The target is a type II toxin-antitoxin system RelE/ParE family toxin from Motilimonas: MNQEVRIEYTETFEQLTNNLISFMAHHMEEDKAIEKILATIEHFEDLVKENPLAAPLSLTLLDLGIKTLREYKYNGLRILYKIKEQEMTTIQCSVIISQRQDIERVLVDHCILYK

The starting design is a 94-residue minibinder: DIDENGVFSIKGWLNALLVIRYVIKNVKDEELKRELKRFYKEVFNSLDYEFISRRFREVLGKVKDASIVLRAYERYGNKGGLKRLSEEVLRMLN

The two are predicted to dock like this:
Amino acid sequence: MNQEVRIEYTETFEQLTNNLISFMAHHMEEDKAIEKILATIEHFEDLVKENPLAAPLSLTLLDLGIKTLREYKYNGLRILYKIKEQEMTTIQCSVIISQRQDIERVLVDHCILYK
Amino acid sequence: DIDENGVFSIKGWLNALLVIRYVIKNVKDEELKRELKRFYKEVFNSLDYEFISRRFREVLGKVKDASIVLRAYERYGNKGGLKRLSEEVLRMLN
Repeated sequence: MNQEVRIEYTETFEQLTNNLISFMAHHMEEDKAIEKILATIEHFEDLVKENPLAAPLSLTLLDLGIKTLREYKYNGLRILYKIKEQEMTTIQCSVIISQRQDIERVLVDHCILYK
Repeated sequence: DIDENGVFSIKGWLNALLVIRYVIKNVKDEELKRELKRFYKEVFNSLDYEFISRRFREVLGKVKDASIVLRAYERYGNKGGLKRLSEEVLRMLN
């Protein structure tokens, strides 16, 4: 990608961020959970702006037949995103969860598959 | 973290949560502190970023000691966003 990269976050991502804060607050201070999530998003953005393909396709979602979502893992958190090539490269982020959460359960509960 | 219309991004919303928590810890007025705690729950439970961004500006404008708000922004805001937000908040405080 030799052009400007746009990063966008779905409503599902916003809902799951709220869910993640609540999940993490059960075992750490809430402000620490918020800081960790923010730091993870910032690290993610820096990485994918330089290389949208930096994270591999999600093996878990591949096993479910979903071939378009990439999984960025950092410091116990996961961000799922896909790459859209239209007028410009867009990174669409749909999921953020803890590695301690059951991704299949989260997806079912939140009806998160893109489309 | 705030678009040209003053609406939060996801990062702006996360920073807003941290800013509110900092202000709560540093405000001495107990009535204002209770109002801020209620507002924190409102922000936390809202995904209507346009609405909550307007509320955020209104509520922080009630903090008479602007230095508390500026220190919160210095700690949790980015430098460009911090400057714009602090200038706007200072205008609201007169």

The site is mostly helical. The target's Ile21, Ile34, Ile37, Leu38 and Ile41 form a hydrophobic patch, accompanied by Tyr9, polar Thr17 and Asn18, and acidic Glu14, Glu30, Asp31, Glu35 and Glu45. Binder helix 1 makes most of the contacts, joined by Tyr40 and Phe44 on helix 2, Leu47 in a loop and Tyr49 on helix 3. All structures and binding effects here are inferred by computation, not observed in experiments. Each round mutates the parent sequence, meaning the highest-ranked design up to that point.

Round 1 makes L17Y in helix 1, and predicted affinity decreases. The binder's Leu17 rests against target Ile34. Tyrosine keeps that contact, reaches target Ile21 and hydrogen-bonds to Asn18, while binder Arg21 gains a salt bridge to target Asp31. However, the binder's Trp13 loses both Asn18 and Ile21, which suggests that the new ring gains its contacts at a neighbor's expense.

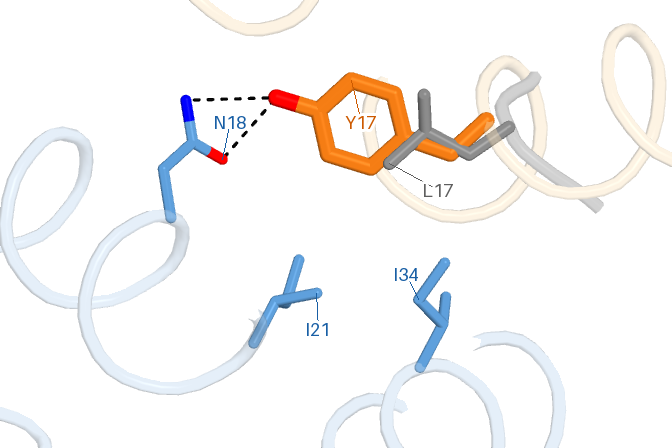
L17Y is shown with the old side chain in gray, the new one in orange, and target Asn18, Ile21 and Ile34 in blue. In every panel, a dashed line is a polar contact in that particular model; some don't hold up in repeat predictions, and the text doesn't count them.

Round 2 combines I10W, W13Y, L18M and Y40H, and ranks far lower. In the parent sequence, Ile10 lies against target Tyr9, Glu14 and Thr17, Trp13 covers Asn18 and Ile21, Leu18 meets Asp31, Ile34 and Glu35, and Tyr40 hydrogen-bonds to Glu30. With all four reshaped, the binder cannot be placed reliably on the target, and no single mutation can be blamed.

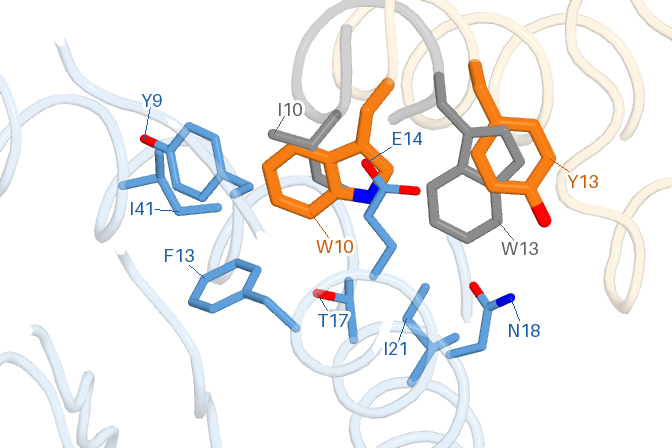
I10W and W13Y are shown near target Tyr9, Glu14, Thr17, Asn18 and Ile21.

In round 3, R21N, F44P, L47A and Y76A together lower predicted affinity. Binder position 21 trades its salt bridge with target Glu30 for a hydrogen bond to Asp31. Pro44 keeps the backbone hydrogen bond to target Asn18, but both it and Trp13 lose touch with Ile21. Ala47 gives up target Glu14 and Gln15, and Ala76 a marginal contact with Glu35. Uncovering hydrophobic Ile21 is one plausible cost among several.

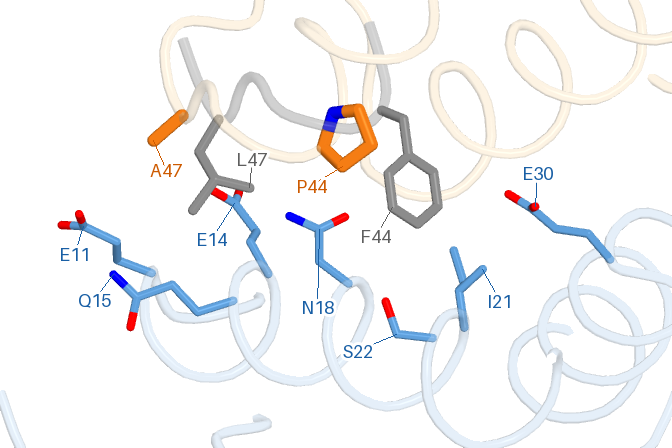
F44P and L47A appear with target Glu14, Gln15, Asn18 and Ile21.

Round 4 introduces K11L, F44Y, L47T and Y76A, and the variant ranks lower. The binder's Lys11 lies along target Leu38 and Ile41 and ends in a salt bridge with Glu45, which leucine cannot form. The other mutations alter side chains facing target Asn18, Ile21, Glu14 and, marginally, Glu35. The variant's placement is uncertain, so the lost charge is only a candidate explanation.

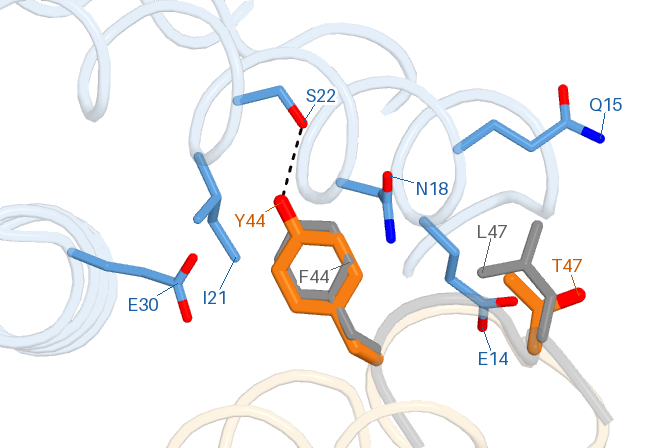
F44Y and L47T are drawn beside target Glu14, Gln15, Asn18 and Ile21.

Round 5 tests L18F alone, and predicted affinity decreases sharply. The binder's Leu18, on helix 1, sits against target Ile34 between Asp31 and Glu35. Phenylalanine is also hydrophobic, but its broad, rigid ring may not fit that space. No dependable bound structure is available to confirm this.

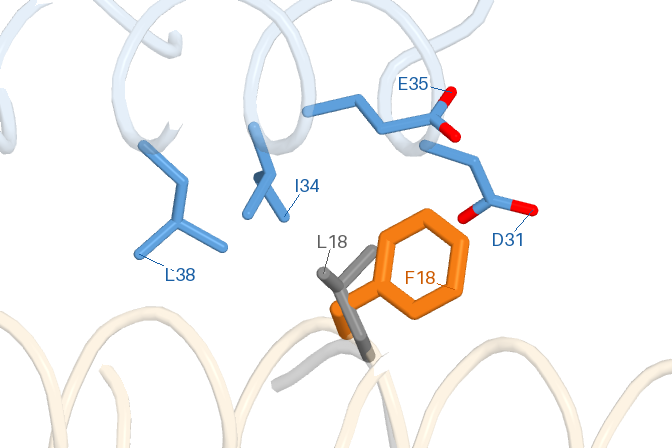
L18F is shown with target Asp31, Ile34, Glu35 and Leu38.

Round 6, with I10M, L18F, R21E and Y49F, ranks much lower. Glu21 puts a negative charge where the binder's arginine faces target Glu30 and Asp31, which would be expected to repel them. Positions 10 and 49 both alter contacts with target Glu14. The binding mode is unresolved, and since L18F is very costly by itself, little can be concluded about the other three.

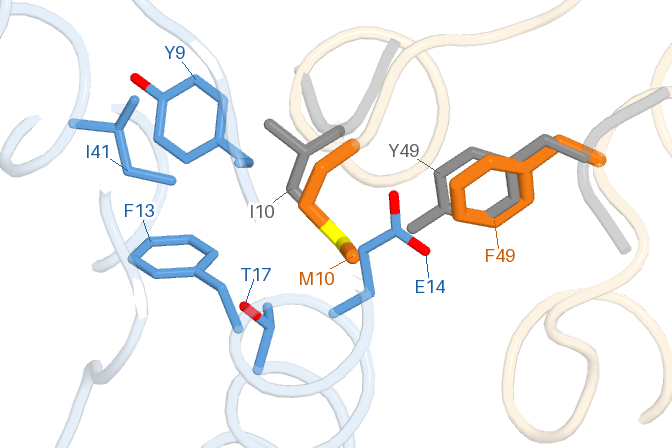
I10M and Y49F are overlaid on the parent complex near target Tyr9, Glu14 and Thr17.

Round 7 applies I10S, L14A, F44T and N45S, with a large decrease in predicted affinity. The binder's Leu14 normally covers target Ile34, Ile37 and Leu38, Ile10 meets Tyr9, and Phe44 covers Asn18 and Ile21, whereas Asn45 only grazes Asn18. Shrinking three hydrophobic side chains together probably removes too much packing surface, though the modelled complex is too uncertain to show it.

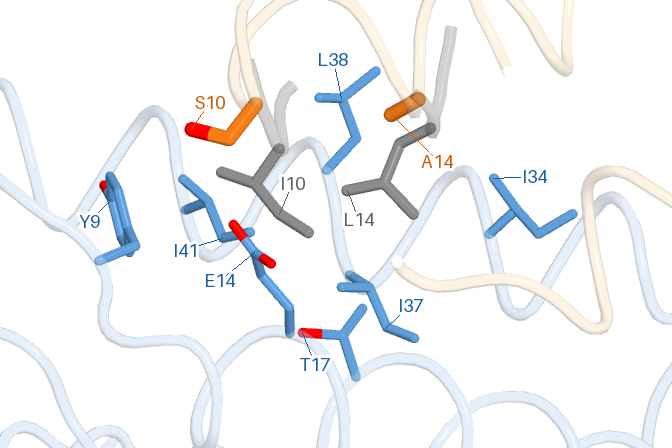
L14A and I10S are overlaid on the parent complex with target Tyr9, Thr17, Ile34, Ile37 and Leu38.

The round 8 mutations are K11R, L14V, L17V and R21G, and the result ranks far lower. Arg11 preserves the positive charge facing target Glu45, but both valines have less reach toward Ile34, and Gly21 has no side chain to pair with Glu30. Valine and glycine also favor helices less than the residues they replace, so helix 1 itself may suffer. The prediction settles on no clear binding mode.

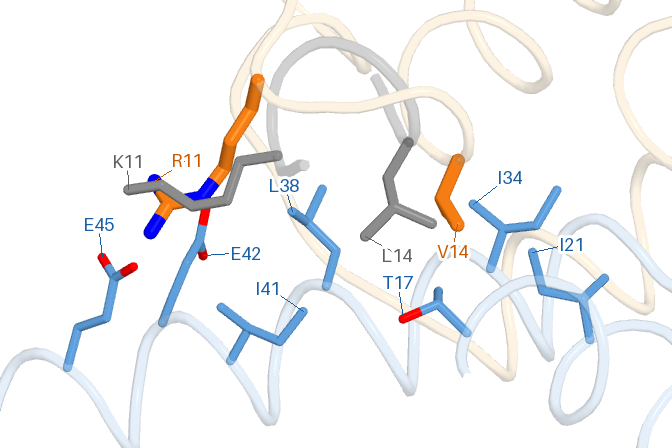
K11R and L14V are superimposed on the parent complex beside target Ile34, Leu38, Ile41 and Glu45.

Round 9 brings N15E, L17M, L18N and F44N, and predicted affinity falls steeply. The binder's Asn15 only brushes target Leu38, and glutamate adds negative charge near an acidic surface. Met17 changes a contact with target Ile34, while asparagines replace the hydrophobic Leu18 and Phe44 over target Ile34 and Ile21. Any of these could contribute, and the new contacts cannot be assigned with confidence.

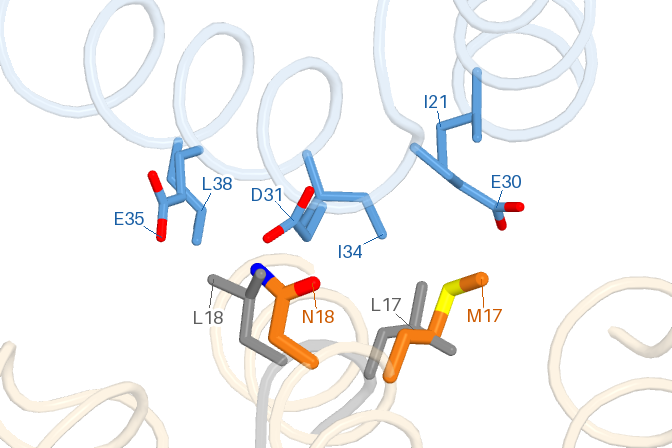
L18N and L17M appear with target Ile21, Asp31, Ile34 and Glu35.

In round 10, the combination of I10M, R21N, Y40R and F44Y ranks far lower. It replaces both of the binder's polar partners for target Glu30, Arg21 and Tyr40, and alters the side chains against target Tyr9 and Ile21. Arg40 could in principle pair with Glu30, but no trustworthy complex emerges, and the cause stays open.

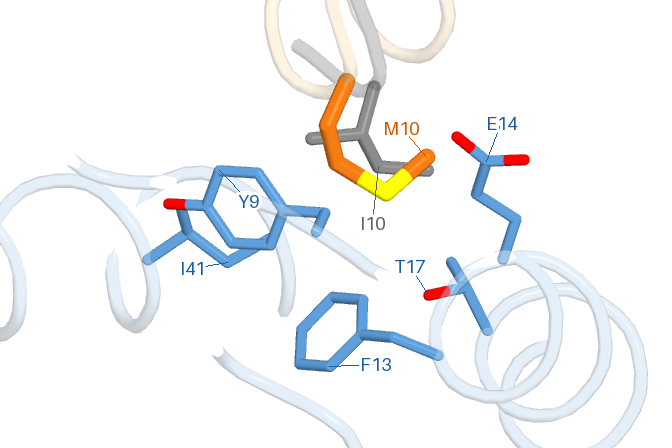
I10M is drawn with target Tyr9, Phe13, Glu14, Thr17 and Ile41.

Round 11 makes the single mutation L18V, and predicted affinity decreases greatly. Valine is shorter than leucine and branches next to the backbone, so it may fail to fill the space by target Asp31, Ile34 and Glu35. Its bound position is uncertain. With phenylalanine also costly here, hydrophobicity alone appears insufficient at binder position 18.

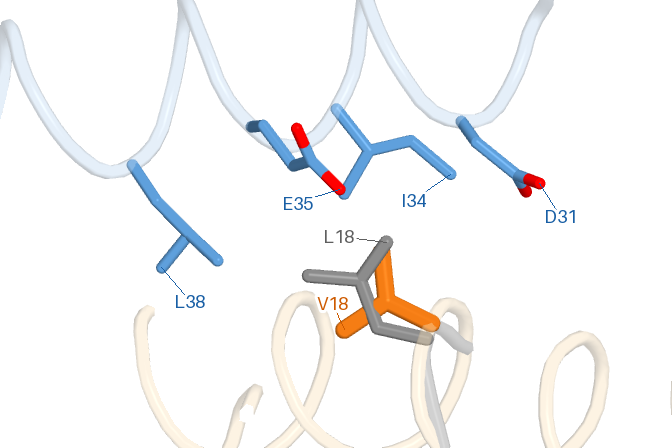
L18V is shown beside target Asp31, Ile34, Glu35 and Leu38.

Round 12 makes V7R in the loop before helix 1, and predicted affinity increases greatly. Val7 has no consistent contact with the target, whereas Arg7 forms a salt bridge with target Glu14. The long, positive side chain seems to bring an unused position into the interface. The gain comes even though binder Asp3 now sits near the like-charged Glu14, Arg21 loses its salt bridge to target Glu30, and Leu47 and Tyr49 lose target Gln15 and Glu14, respectively. V7R is carried forward into the parent sequence.

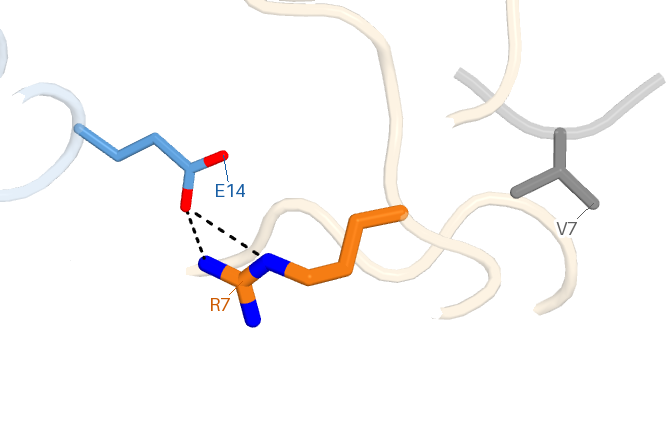
V7R is shown with target Glu14, with the two binders superimposed.

Round 13 adds N15D, R21V, F44Y and G80E, and ranks far below the new parent sequence. Asp15 still only skims target Leu38, Val21 keeps Asp31 but loses Glu30, and Tyr44 stays on Asn18 and Ile21, hydrogen-bonding to the Asn18 backbone. The whole binder shifts: Arg7 gains a salt bridge to target Glu11, but Ile10 leaves Thr17 and Trp13 leaves Ile21. Lost packing and extra negative charge against an acidic site may both matter.

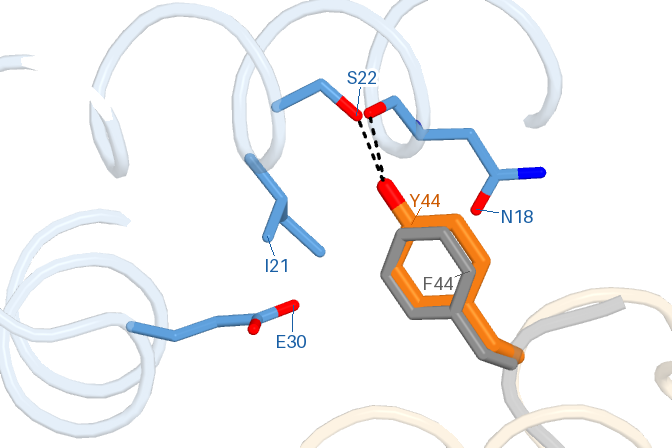
F44Y appears with target Asn18, Ile21, Ser22 and Glu30.

Round 14 isolates G80E, and predicted affinity is essentially unchanged. Neither glycine nor glutamate at this binder loop position makes a lasting contact with the target. The loss in round 13 therefore probably involves the other mutations. The parent sequence keeps Gly80.

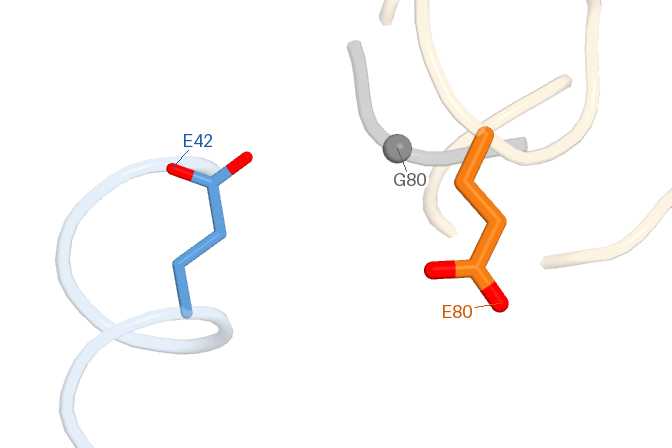
G80E is drawn with target Glu42.

Round 15 tries L14F in helix 1, and it ranks much lower. In the current parent sequence, Leu14 touches target Thr17, Ile34 and Leu38. Phenylalanine keeps these and adds Ile37 and Ile41, yet binder Ile10 loses target Thr17, and Lys11 loses its packing against Ile41 and Glu45. As in round 1, a larger ring seems to disturb its neighbors, so extra contacts at one position need not improve the interface.

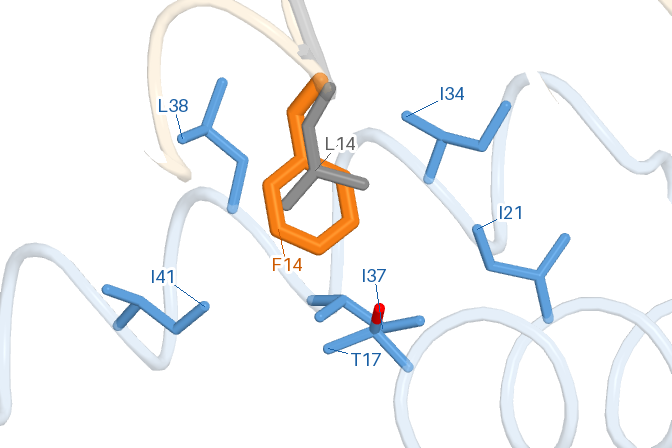
L14F is shown among target Thr17, Ile34, Ile37, Leu38 and Ile41.

Round 16 combines G12Q, N15R, R21L and F39L, and predicted affinity increases. Where Asn15 hardly reaches target Leu38, Arg15 lies against it and forms a salt bridge with Glu42. Leu21 retains the packing of Arg21 against target Glu30 and Asp31, and positions 12 and 39 have no stable target contact before or after. On binder helix 4, Tyr76 now rests against target Glu35 and Arg75 forms a salt bridge with it, though Arg75 also approaches the like-charged Lys32. Arg15 is a plausible contributor, but no variant tests it alone. All four mutations join the parent sequence.

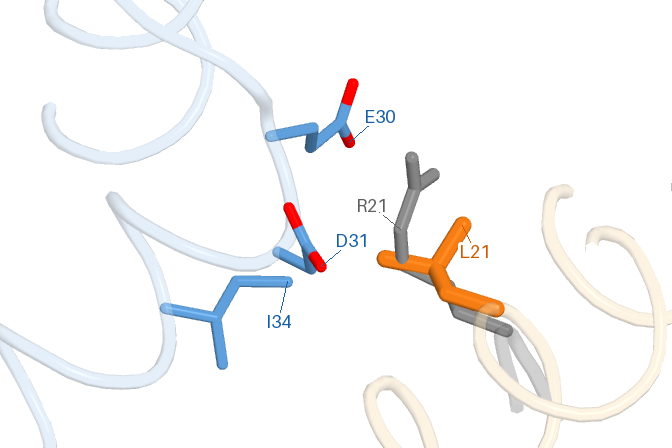
R21L appears beside target Glu30, Asp31 and Ile34.

With I10R in round 17, predicted affinity decreases sharply. The binder's Ile10 sits against target Tyr9 and Glu14, and the arginine variant has no reliable bound arrangement. Although an acid is nearby, this helix 1 position probably needs compact hydrophobic packing, and Glu14 already has a partner in binder Arg7.

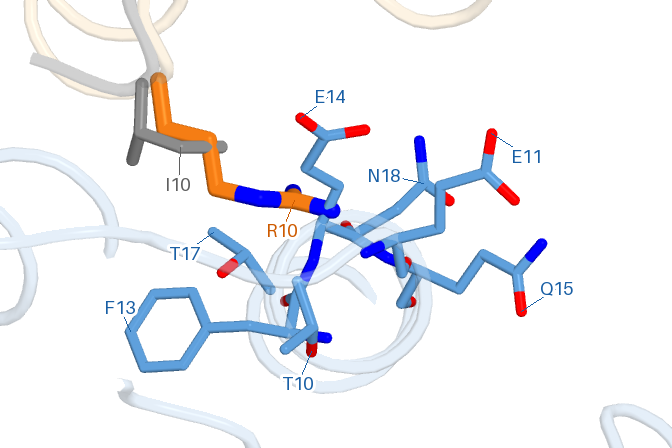
I10R is overlaid on the parent complex near target Glu11, Phe13, Glu14 and Thr17.

Round 18 makes L18I, which ranks lower. Isoleucine touches the same target residues as leucine, Asp31, Ile34 and Glu35, but binder Arg75 loses its salt bridge to Glu35. The local contacts alone do not explain the decrease. Together with L18F and L18V, it suggests that this position depends on leucine's particular length and branching.

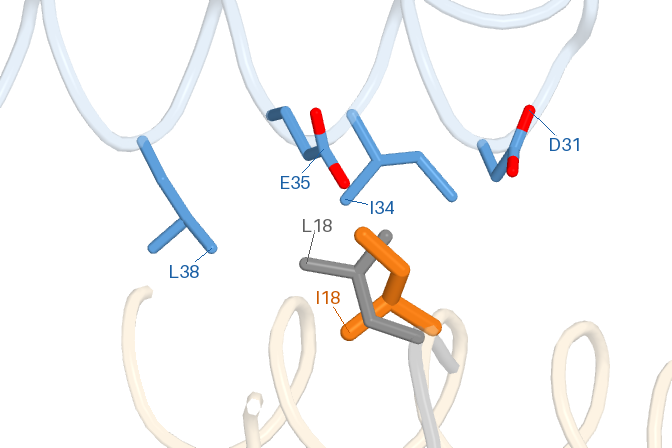
L18I is drawn with target Asp31, Ile34, Glu35 and Leu38.

The best design overall comes from round 16, carries V7R, G12Q, N15R, R21L and F39L, and ranks far higher than the start: DIDENGRFSIKQWLRALLVILYVIKNVKDEELKRELKRLYKEVFNSLDYEFISRRFREVLGKVKDASIVLRAYERYGNKGGLKRLSEEVLRMLN

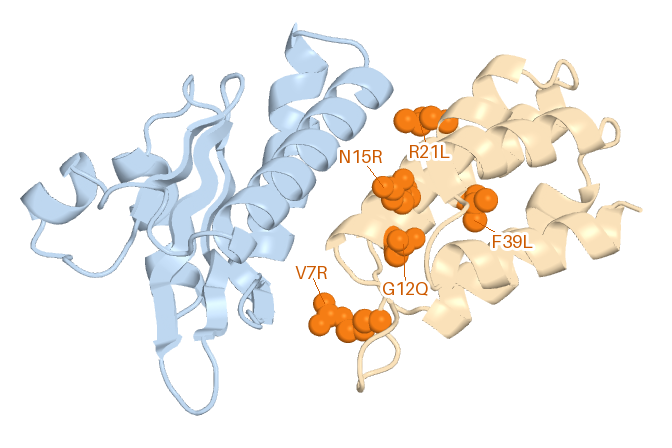
The whole final complex is shown with the target in pale blue, the binder in pale orange, and the side chains that differ from the start as orange spheres.

Against this target, the predictions favor a helix with a closely fitted hydrophobic face. In the confidently modelled final complex, binder Ile10 meets target Tyr9, Leu14 covers Ile34 and Leu38, and Leu17 and Leu18 also close around Ile34. These positions suit medium-sized aliphatic side chains, with leucine specifically preferred at 18. The binder's aromatic residues lie alongside, with Trp13 and Phe44 over target Asn18 and Ile21, and Tyr40 and Tyr76 hydrogen-bonding to Glu30 and Glu35.

Around that core, the predictions favor long, positive side chains that reach the target's acids. Binder Arg7 with target Glu14 has the clearest support, and it is accompanied by Lys11 with Glu45, Arg15 with Glu42, Lys25 with Asp31, and Arg75 with Glu35. Position 21 can do without a charge, at least in the final combination. The predictions disfavor arginine at binder position 10, the aromatic rings tried at 14, 17 and 18, valine or isoleucine at 18, and combinations that shrink the hydrophobic face or make it polar.